Reshaping a nanobody against a bacterial carrier domain

A methionine on a helix of the target, a carrier domain-containing protein from Pseudomonadota, lay among the hydrophobic side chains of the starting nanobody. All complexes described here were modeled, and the binding outcomes were predictions drawn from them, not measurements.

Target sequence: MQEFYEGLAEILEVAPETIKPELTLEEEQWDSMAIISCVALIDEVYGQLISGSSLTGCKTVADIQNLISKSM

Starting nanobody: EVQLVESGGGLVQPGGSLTLSCAASGFTFSSSVMAWYRQAPGKKRELVAGIDSRGLTTYMDSVKGRFTISRDNAKNSVYLQMNSLRAEDTAVYYCATFNLLSSRWKKVWGQGTLVTVSS

This is the structural model for those sequences.
């Protein structure tokens, strides 16, 4: 979980402490590069392949975490 | 030590073509996300194209159909084929990676290569 938050903070270019389930994924930050980077992050951290199209639909960090939980 | 070295920039006429190369070292290239960004004078850096470890690509709208990103894992290299170049494509082009480095996820940037599209 902490490794995922640190990686996501790097993707979104924010401090790791701001990563919380309720944090919104702003369109300016949640672009195509962020999405493919997040696919790579989830694969490395959790060993799961989440589709980029599923990630495109996420509005908050919690939405991403829910996708990860369902794959477990 | 992580290094990204861009090459292939230069002066080209509108409608011309150019291939940029980025040689990578110091990390596991085959599992990386690689990208090309560009920055024109007085403008913010913008994503041009990206490619993940499986070959999934993404492009900014203004370059779709004109630019192609590719990777060669055997050569630790990523390429940007630029066709039908326009004056607005003039910029410094940067190779970048998002990867796990020394137990931390990081974005790393190259030094850039200048592409000038002019008559």
């Amino acid at each position: 979980m902490q490794e995922f938050y640190e990686g996501l903070a790097e993707i979104l270019e924010v401090a790791p402490e701001t990563i919380k389930p309720e944090l919104t994924l702003e369109e300016e930050q949640w672009d195509s590069m962020a999405i493919i980077s997040c696919v790579a992050l989830i694969d490395e951290v959790y060993g799961q392949l989440i589709s980029g199209s599923s990630l495109t639909g996420c509005k908050t960090v919690a939405d991403i975490q829910n996708l990860i939980s369902k794959s477990m | 030590e992580v290094q990204l070295v861009e090459s292939g920039g230069g002066l080209v006429q509108p409608g011309g073509s150019l291939t940029l190369s980025c040689a990578a070292s110091g990390f596991t290239f085959s599992s990386s996300v690689m990208a090309w960004y560009r920055q024109a004078p007085g403008k913010k850096r913008e994503l041009v194209a990206g490619i993940d470890s499986r070959g999934l690509t993404t492009y900014m709208d203004s370059v779709k159909g004109r630019f192609t990103i590719s990777r060669d894992n055997a050569k630790n290299s990523v390429y940007l084929q630029m066709n039908s170049l326009r004056a607005e494509d003039t910029a410094v082009y940067y190779c970048a990676t998002f990867n796990l480095l020394s137990s931390r996820w990081k974005k790393v940037w190259g030094q850039g290569t200048l592409v000038t599209v002019s008559s």

Numbering runs sequentially along each chain, not by an antibody scheme. That methionine, target M33, met binder V33, A35, Y37 and L47. In the binder's CDR3 loop, F98 and W105 lay against the target's helices, while K107 paired with target E13. Each variant was built on the best design so far, called the parent.

For L56D/T58S/F98Y, predicted binding to the target was lower. In the parent, T58 hydrogen-bonded to target S32, F98 rested on target E10, I11 and S37, and L56 had no lasting contact. The variant could not be placed reliably, leaving the cause open.

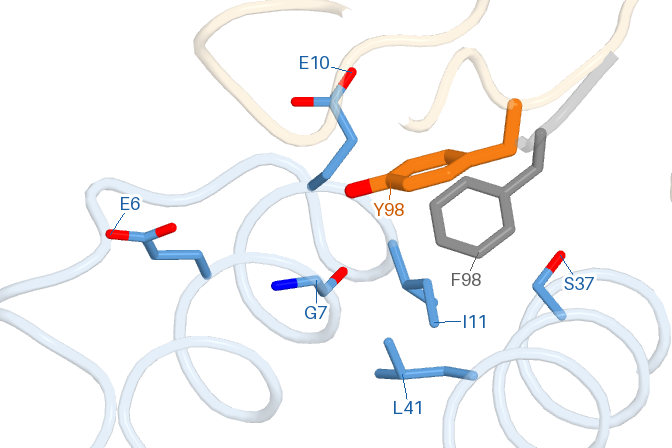
F98Y overlaid on the parent's pose, with the old side chain gray, the new one orange, and target residues including E10, I11 and S37 blue. Only one of the repeated predictions is pictured each time, with dashes for its possible hydrogen bonds; a bond that most other predictions lack is treated as absent in the text.

Following V33I/G50A, the binder was predicted to bind more weakly. V33 in CDR1 had leaned on target M33 and I36, and G50 in CDR2 had grazed I36. Each change added just one carbon, and without a dependable pose the contacts offered no explanation.

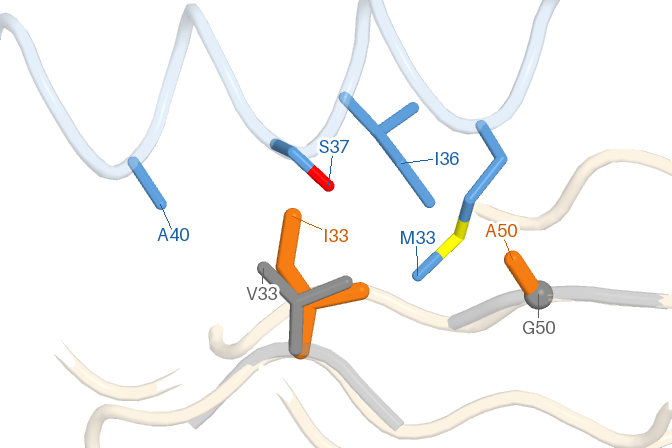
V33I/G50A overlaid on the parent's pose, near target M33, I36, S37 and A40.

In silico, L100K/K106R raised affinity for the target, and this variant became the parent. L100 in CDR3 had only brushed target E44, whereas K100 formed a salt bridge with target E3. Position 106 stayed marginal to target E10. The gain probably came from putting a positive charge where a hydrophobic group had faced acidic residues, though neither change was tested alone.

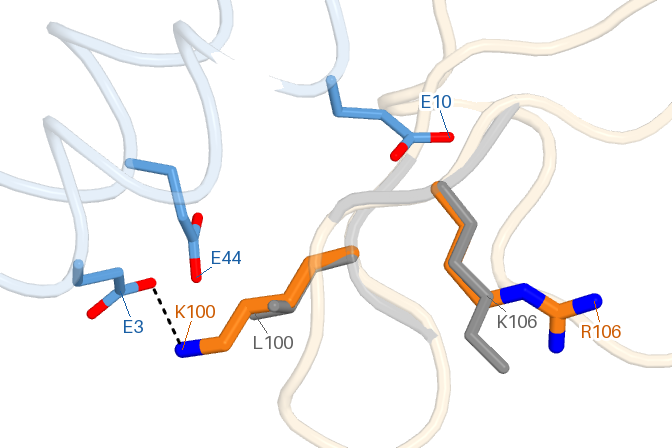
L100K/K106R beside target E3, E10 and E44.

Introducing V33Y/M34W/K107R sharply lowered predicted affinity. The parent's K107 had hydrogen-bonded to target E10 and the backbone of I11 while pairing with E13. No reliable pose emerged. Arginine preserved the charge but perhaps not the geometry, and two large rings in CDR1 may have crowded the region around target M33.

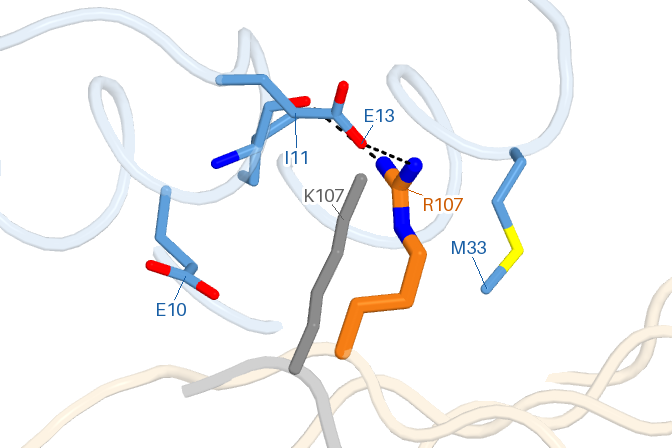
K107R with target E10, I11, E13 and M33.

According to the prediction, V33I/R54Q/K107H made the binder worse at holding the target. I33 extended its reach to target S37 and A40, while Q54 gave up only faint contacts. H107 stayed on target E10 but lost I11 and the salt bridge to E13. Those losses, natural for a shorter and mostly neutral side chain, plausibly outweighed the added packing.

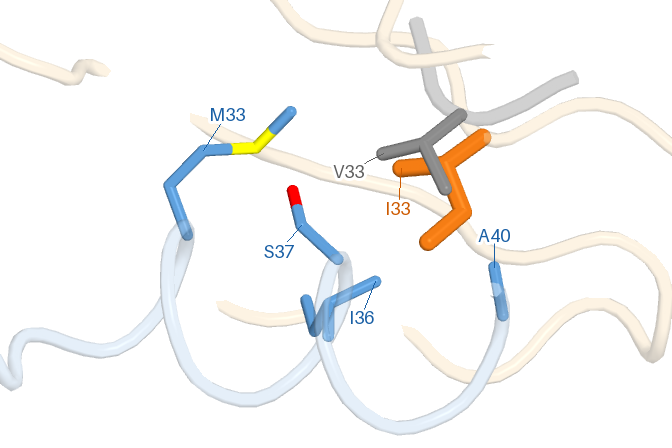
V33I against target M33, I36, S37 and A40.

With G50L/W105H/K107H in place, predicted binding fell. The parent's W105 had covered target G7, L41 and E44 and hydrogen-bonded to E3. A histidine would offer less surface there, and leucine at position 50 might crowd target M33 and I36, but the variant's pose was too uncertain to confirm either idea.

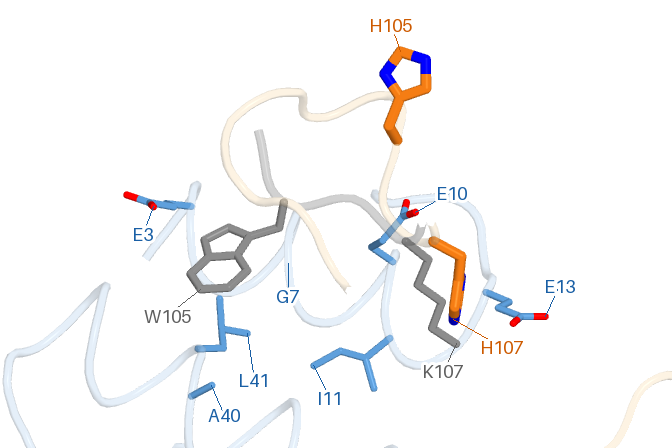
W105H/K107H overlaid on the parent's pose, near target E3, G7, E10, E13 and L41.

For A35Y/K100R/W105R, computed binding was much lower, and the binder found no convincing placement. A35 had sat directly against target M33, where tyrosine may not have fitted. Arginine kept the charge that K100 had presented to target E3, but at position 105 it removed a broad aromatic face.

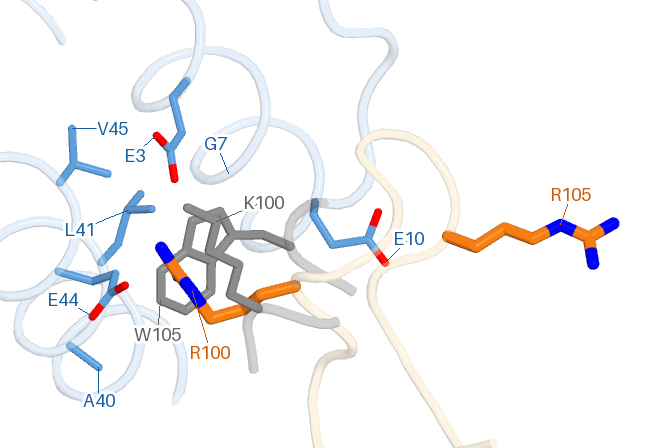
W105R/K100R overlaid on the parent's pose, near target E3, G7, L41 and E44.

Following S103G/W105F/K107L, the binder was expected to hold the target more weakly. F105 retained the tryptophan's packing and reached target V45, but had no donor for the hydrogen bond to E3. L107 kept only its backbone bond to target E10, and position 103 remained out of contact. Added hydrophobic contact apparently did not repay the lost polar interactions.

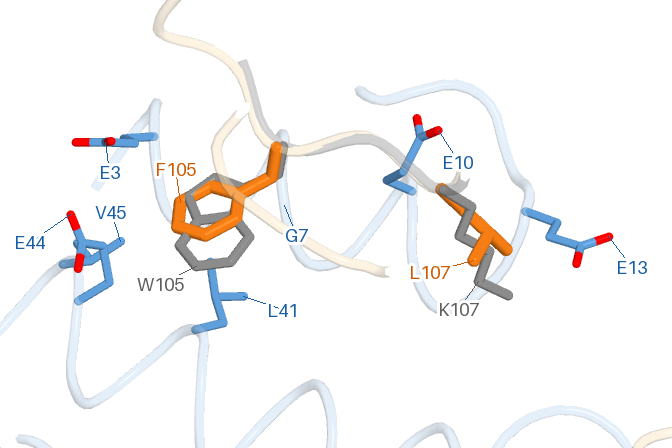
W105F/K107L among target E3, G7, E10, E13, L41 and V45.

In silico, K100R/K107N lowered affinity for the target. The two lysines had formed salt bridges with target E3 and E13, respectively. Short, neutral asparagine could not reproduce the second, a likely cost, although the new contacts could not be assigned with confidence.

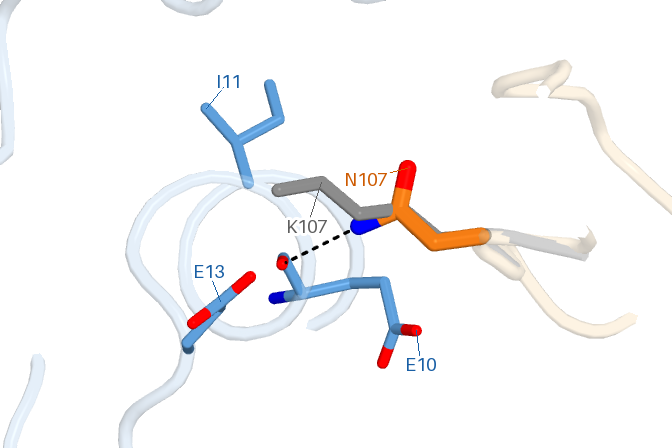
K107N near target E10, I11 and E13.

Introducing D52E/F98S/R106S greatly reduced predicted affinity. D52 and R106 had merely skimmed target I36 and E10, whereas F98 had pressed against target E10, I11 and S37. Replacing that ring with a small polar group was the likeliest cause, though no trustworthy pose supported the inference.

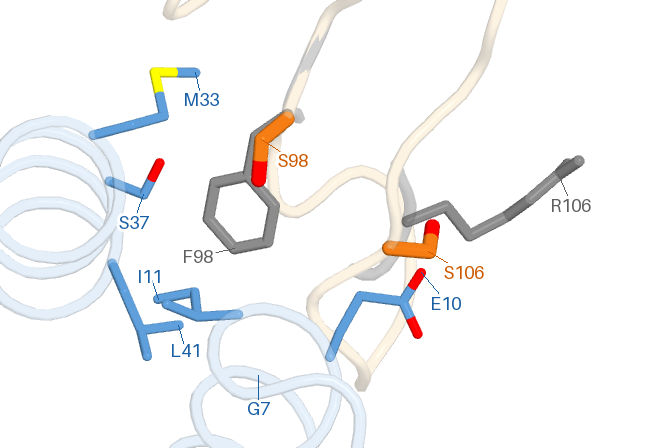
F98S/R106S overlaid on the parent's pose, near target E10, I11 and S37.

According to the prediction, L56Y/L101I/S103G made the binder better at holding the target, and all three changes were carried forward. L56 in CDR2 had scarcely reached target I36, but Y56 packed against it. An aromatic face suits such a branched hydrocarbon and may explain the gain. Positions 101 and 103 made no steady contact before or after, though they could have influenced the shape of CDR3.

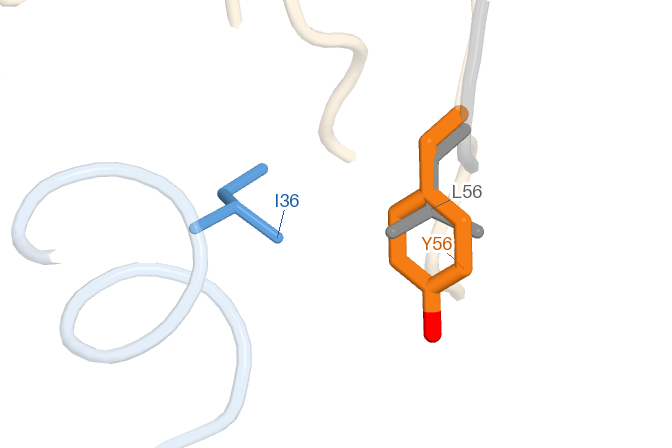
L56Y beside target I36.

With G50T/F98Y/R106G in place, modeled binding fell. T50 gained packing on target M33 and I36, Y98 kept the ring's contacts and added a hydrogen bond to the backbone of target G7, and position 106 remained peripheral. The contacts did not explain the decline. Burying hydroxyl groups or loosening the loop with glycine might have carried a hidden cost.

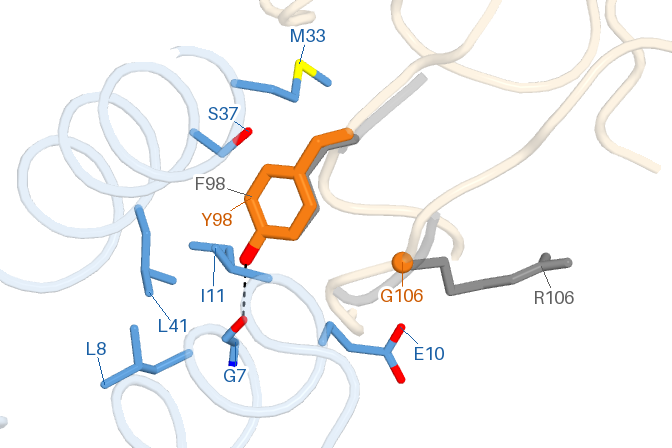
F98Y/R106G with target G7, E10, I11 and S37.

For V33I/G50A/T57I, predicted binding was higher, making this the new parent. I33 added target S37 to its contacts, A50 lightly touched target M33 and I36, and position 57 stayed off the interface. Framework residues Y37 and L47 engaged target D31, while T58 lost its hydrogen bond to target S32 and K107 traded its E13 salt bridge for packing. V33I/G50A had fared worse on the starting design, so its effect seemed to depend on T57I or on the changes inherited since.

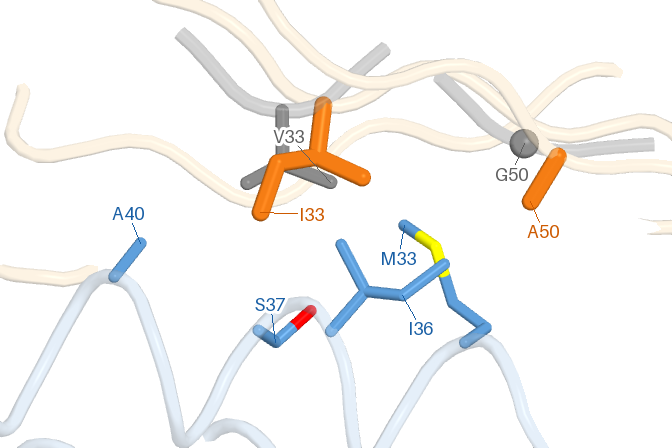
V33I/G50A beside target M33, I36, S37 and A40.

Following A35M/A96Y/K107Y, the binder was predicted to bind more weakly. Its pose shifted: Y96 met target M33, I36 and S37, while position 35 moved from target M33 to I36 and A40. I33 lost target M33 and S37, Y37 lost its bond to target D31, and Y107 held target E10 but not E13. The added bulk seemed to have displaced an existing fit.

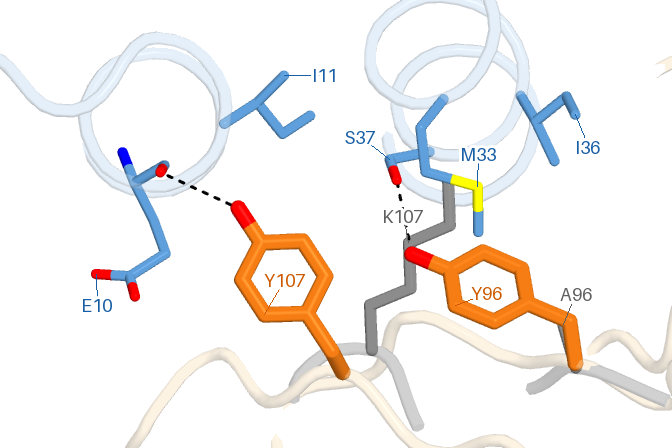
K107Y/A96Y near target E10, M33, I36 and S37, with the parent overlaid on the new pose.

In silico, K100R lowered affinity for the target. Lysine by now bridged to both target E3 and E44, and arginine did the same. The contacts therefore gave no reason, but this isolated change suggested that positive charge was not the only requirement at position 100.

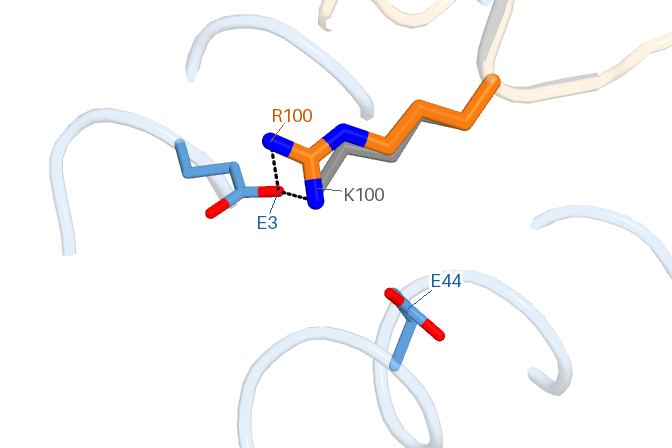
K100R with target E3 and E44.

Introducing Y56W/F98L/R106K cut predicted affinity steeply. The partners stayed the same: target I36 for W56, target I11 and S37 for L98, and a faint touch of target E10 for K106. Elsewhere, however, W105 lost its hydrogen bond to target E3, and framework W109 let go of target E13. The ring at position 98 may have supported these neighbors, though its role was not isolated.

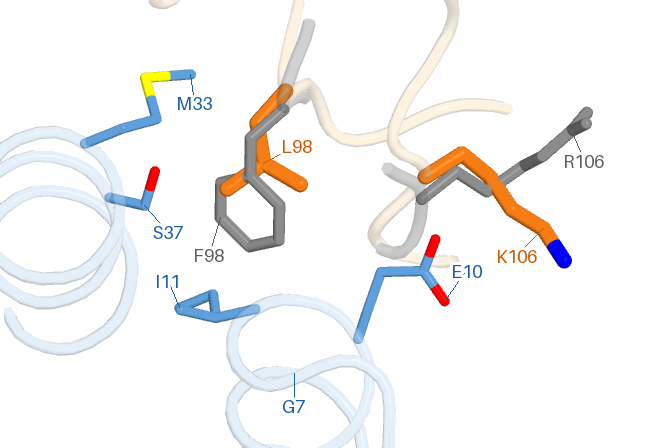
F98L/R106K near target E10, I11 and S37.

According to the prediction, I33V/K107L left the binder worse at holding the target. The smaller V33 kept target M33 but lost I36 and S37. L107 still touched target E10 and E13, without a charge to complement them. Although D52 picked up target I36, the binder also lost contacts with target D31 and the salt bridge from K100 to target E44.

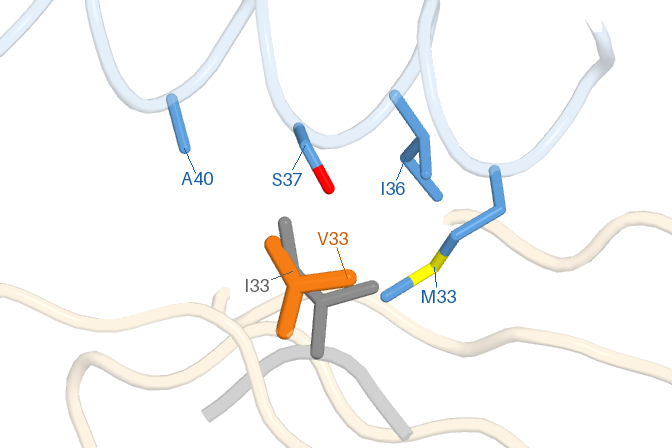
I33V beside target M33, I36, S37 and A40.

With A35G in place, predicted binding rose, and the change was kept. Removing the methyl group left position 35 only grazing target M33, but A50 now packed against that methionine and Y37 against target D31. The extra room probably let the surrounding residues settle closer.

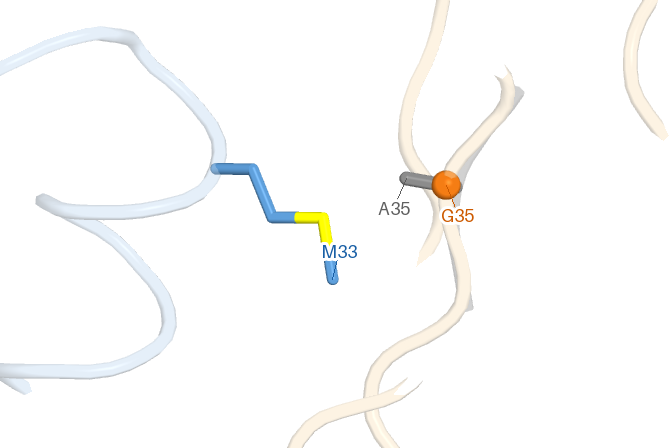
A35G next to target M33.

That variant was the best overall, predicted to bind far better than the start and modeled with a confident interface. It carried V33I/A35G/G50A/L56Y/T57I/L100K/L101I/S103G/K106R.

Final nanobody: EVQLVESGGGLVQPGGSLTLSCAASGFTFSSSIMGWYRQAPGKKRELVAAIDSRGYITYMDSVKGRFTISRDNAKNSVYLQMNSLRAEDTAVYYCATFNKISGRWRKVWGQGTLVTVSS

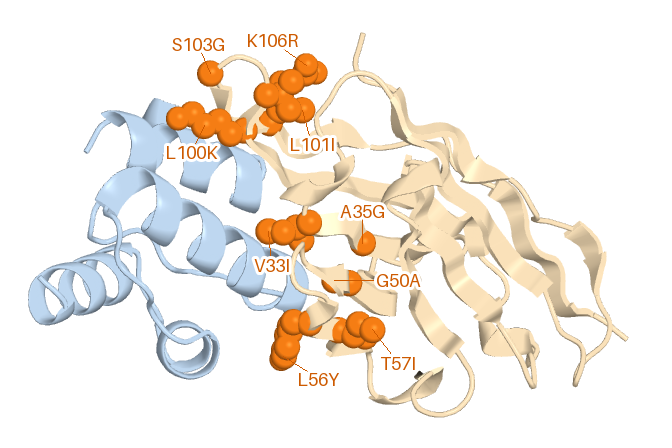
The whole final complex, with the target pale blue, the binder pale orange, and side chains that differ from the start as orange spheres.

The predictions favored a hydrophobic but roomy seat for target M33, formed by binder I33, Y37, L47 and A50, with glycine at position 35. Around it they favored aromatic side chains: Y56 on target I36, F98 on target I11 and S37, and W105 across target G7, L41 and E44. The acidic rim suited lysines, with K100 at target E3 and E44, K107 at target E10 and E13, and framework K44 at target E28. Binder Y37 and W109 added hydrogen bonds to target D31 and E13.

The predictions disfavored arginine in place of K100. They also went against every variant that enlarged position 35 or replaced F98, W105 or K107, although those changes always came with others. Extra contacts alone were a poor guide, especially when they came at the expense of the polar interactions around the rim.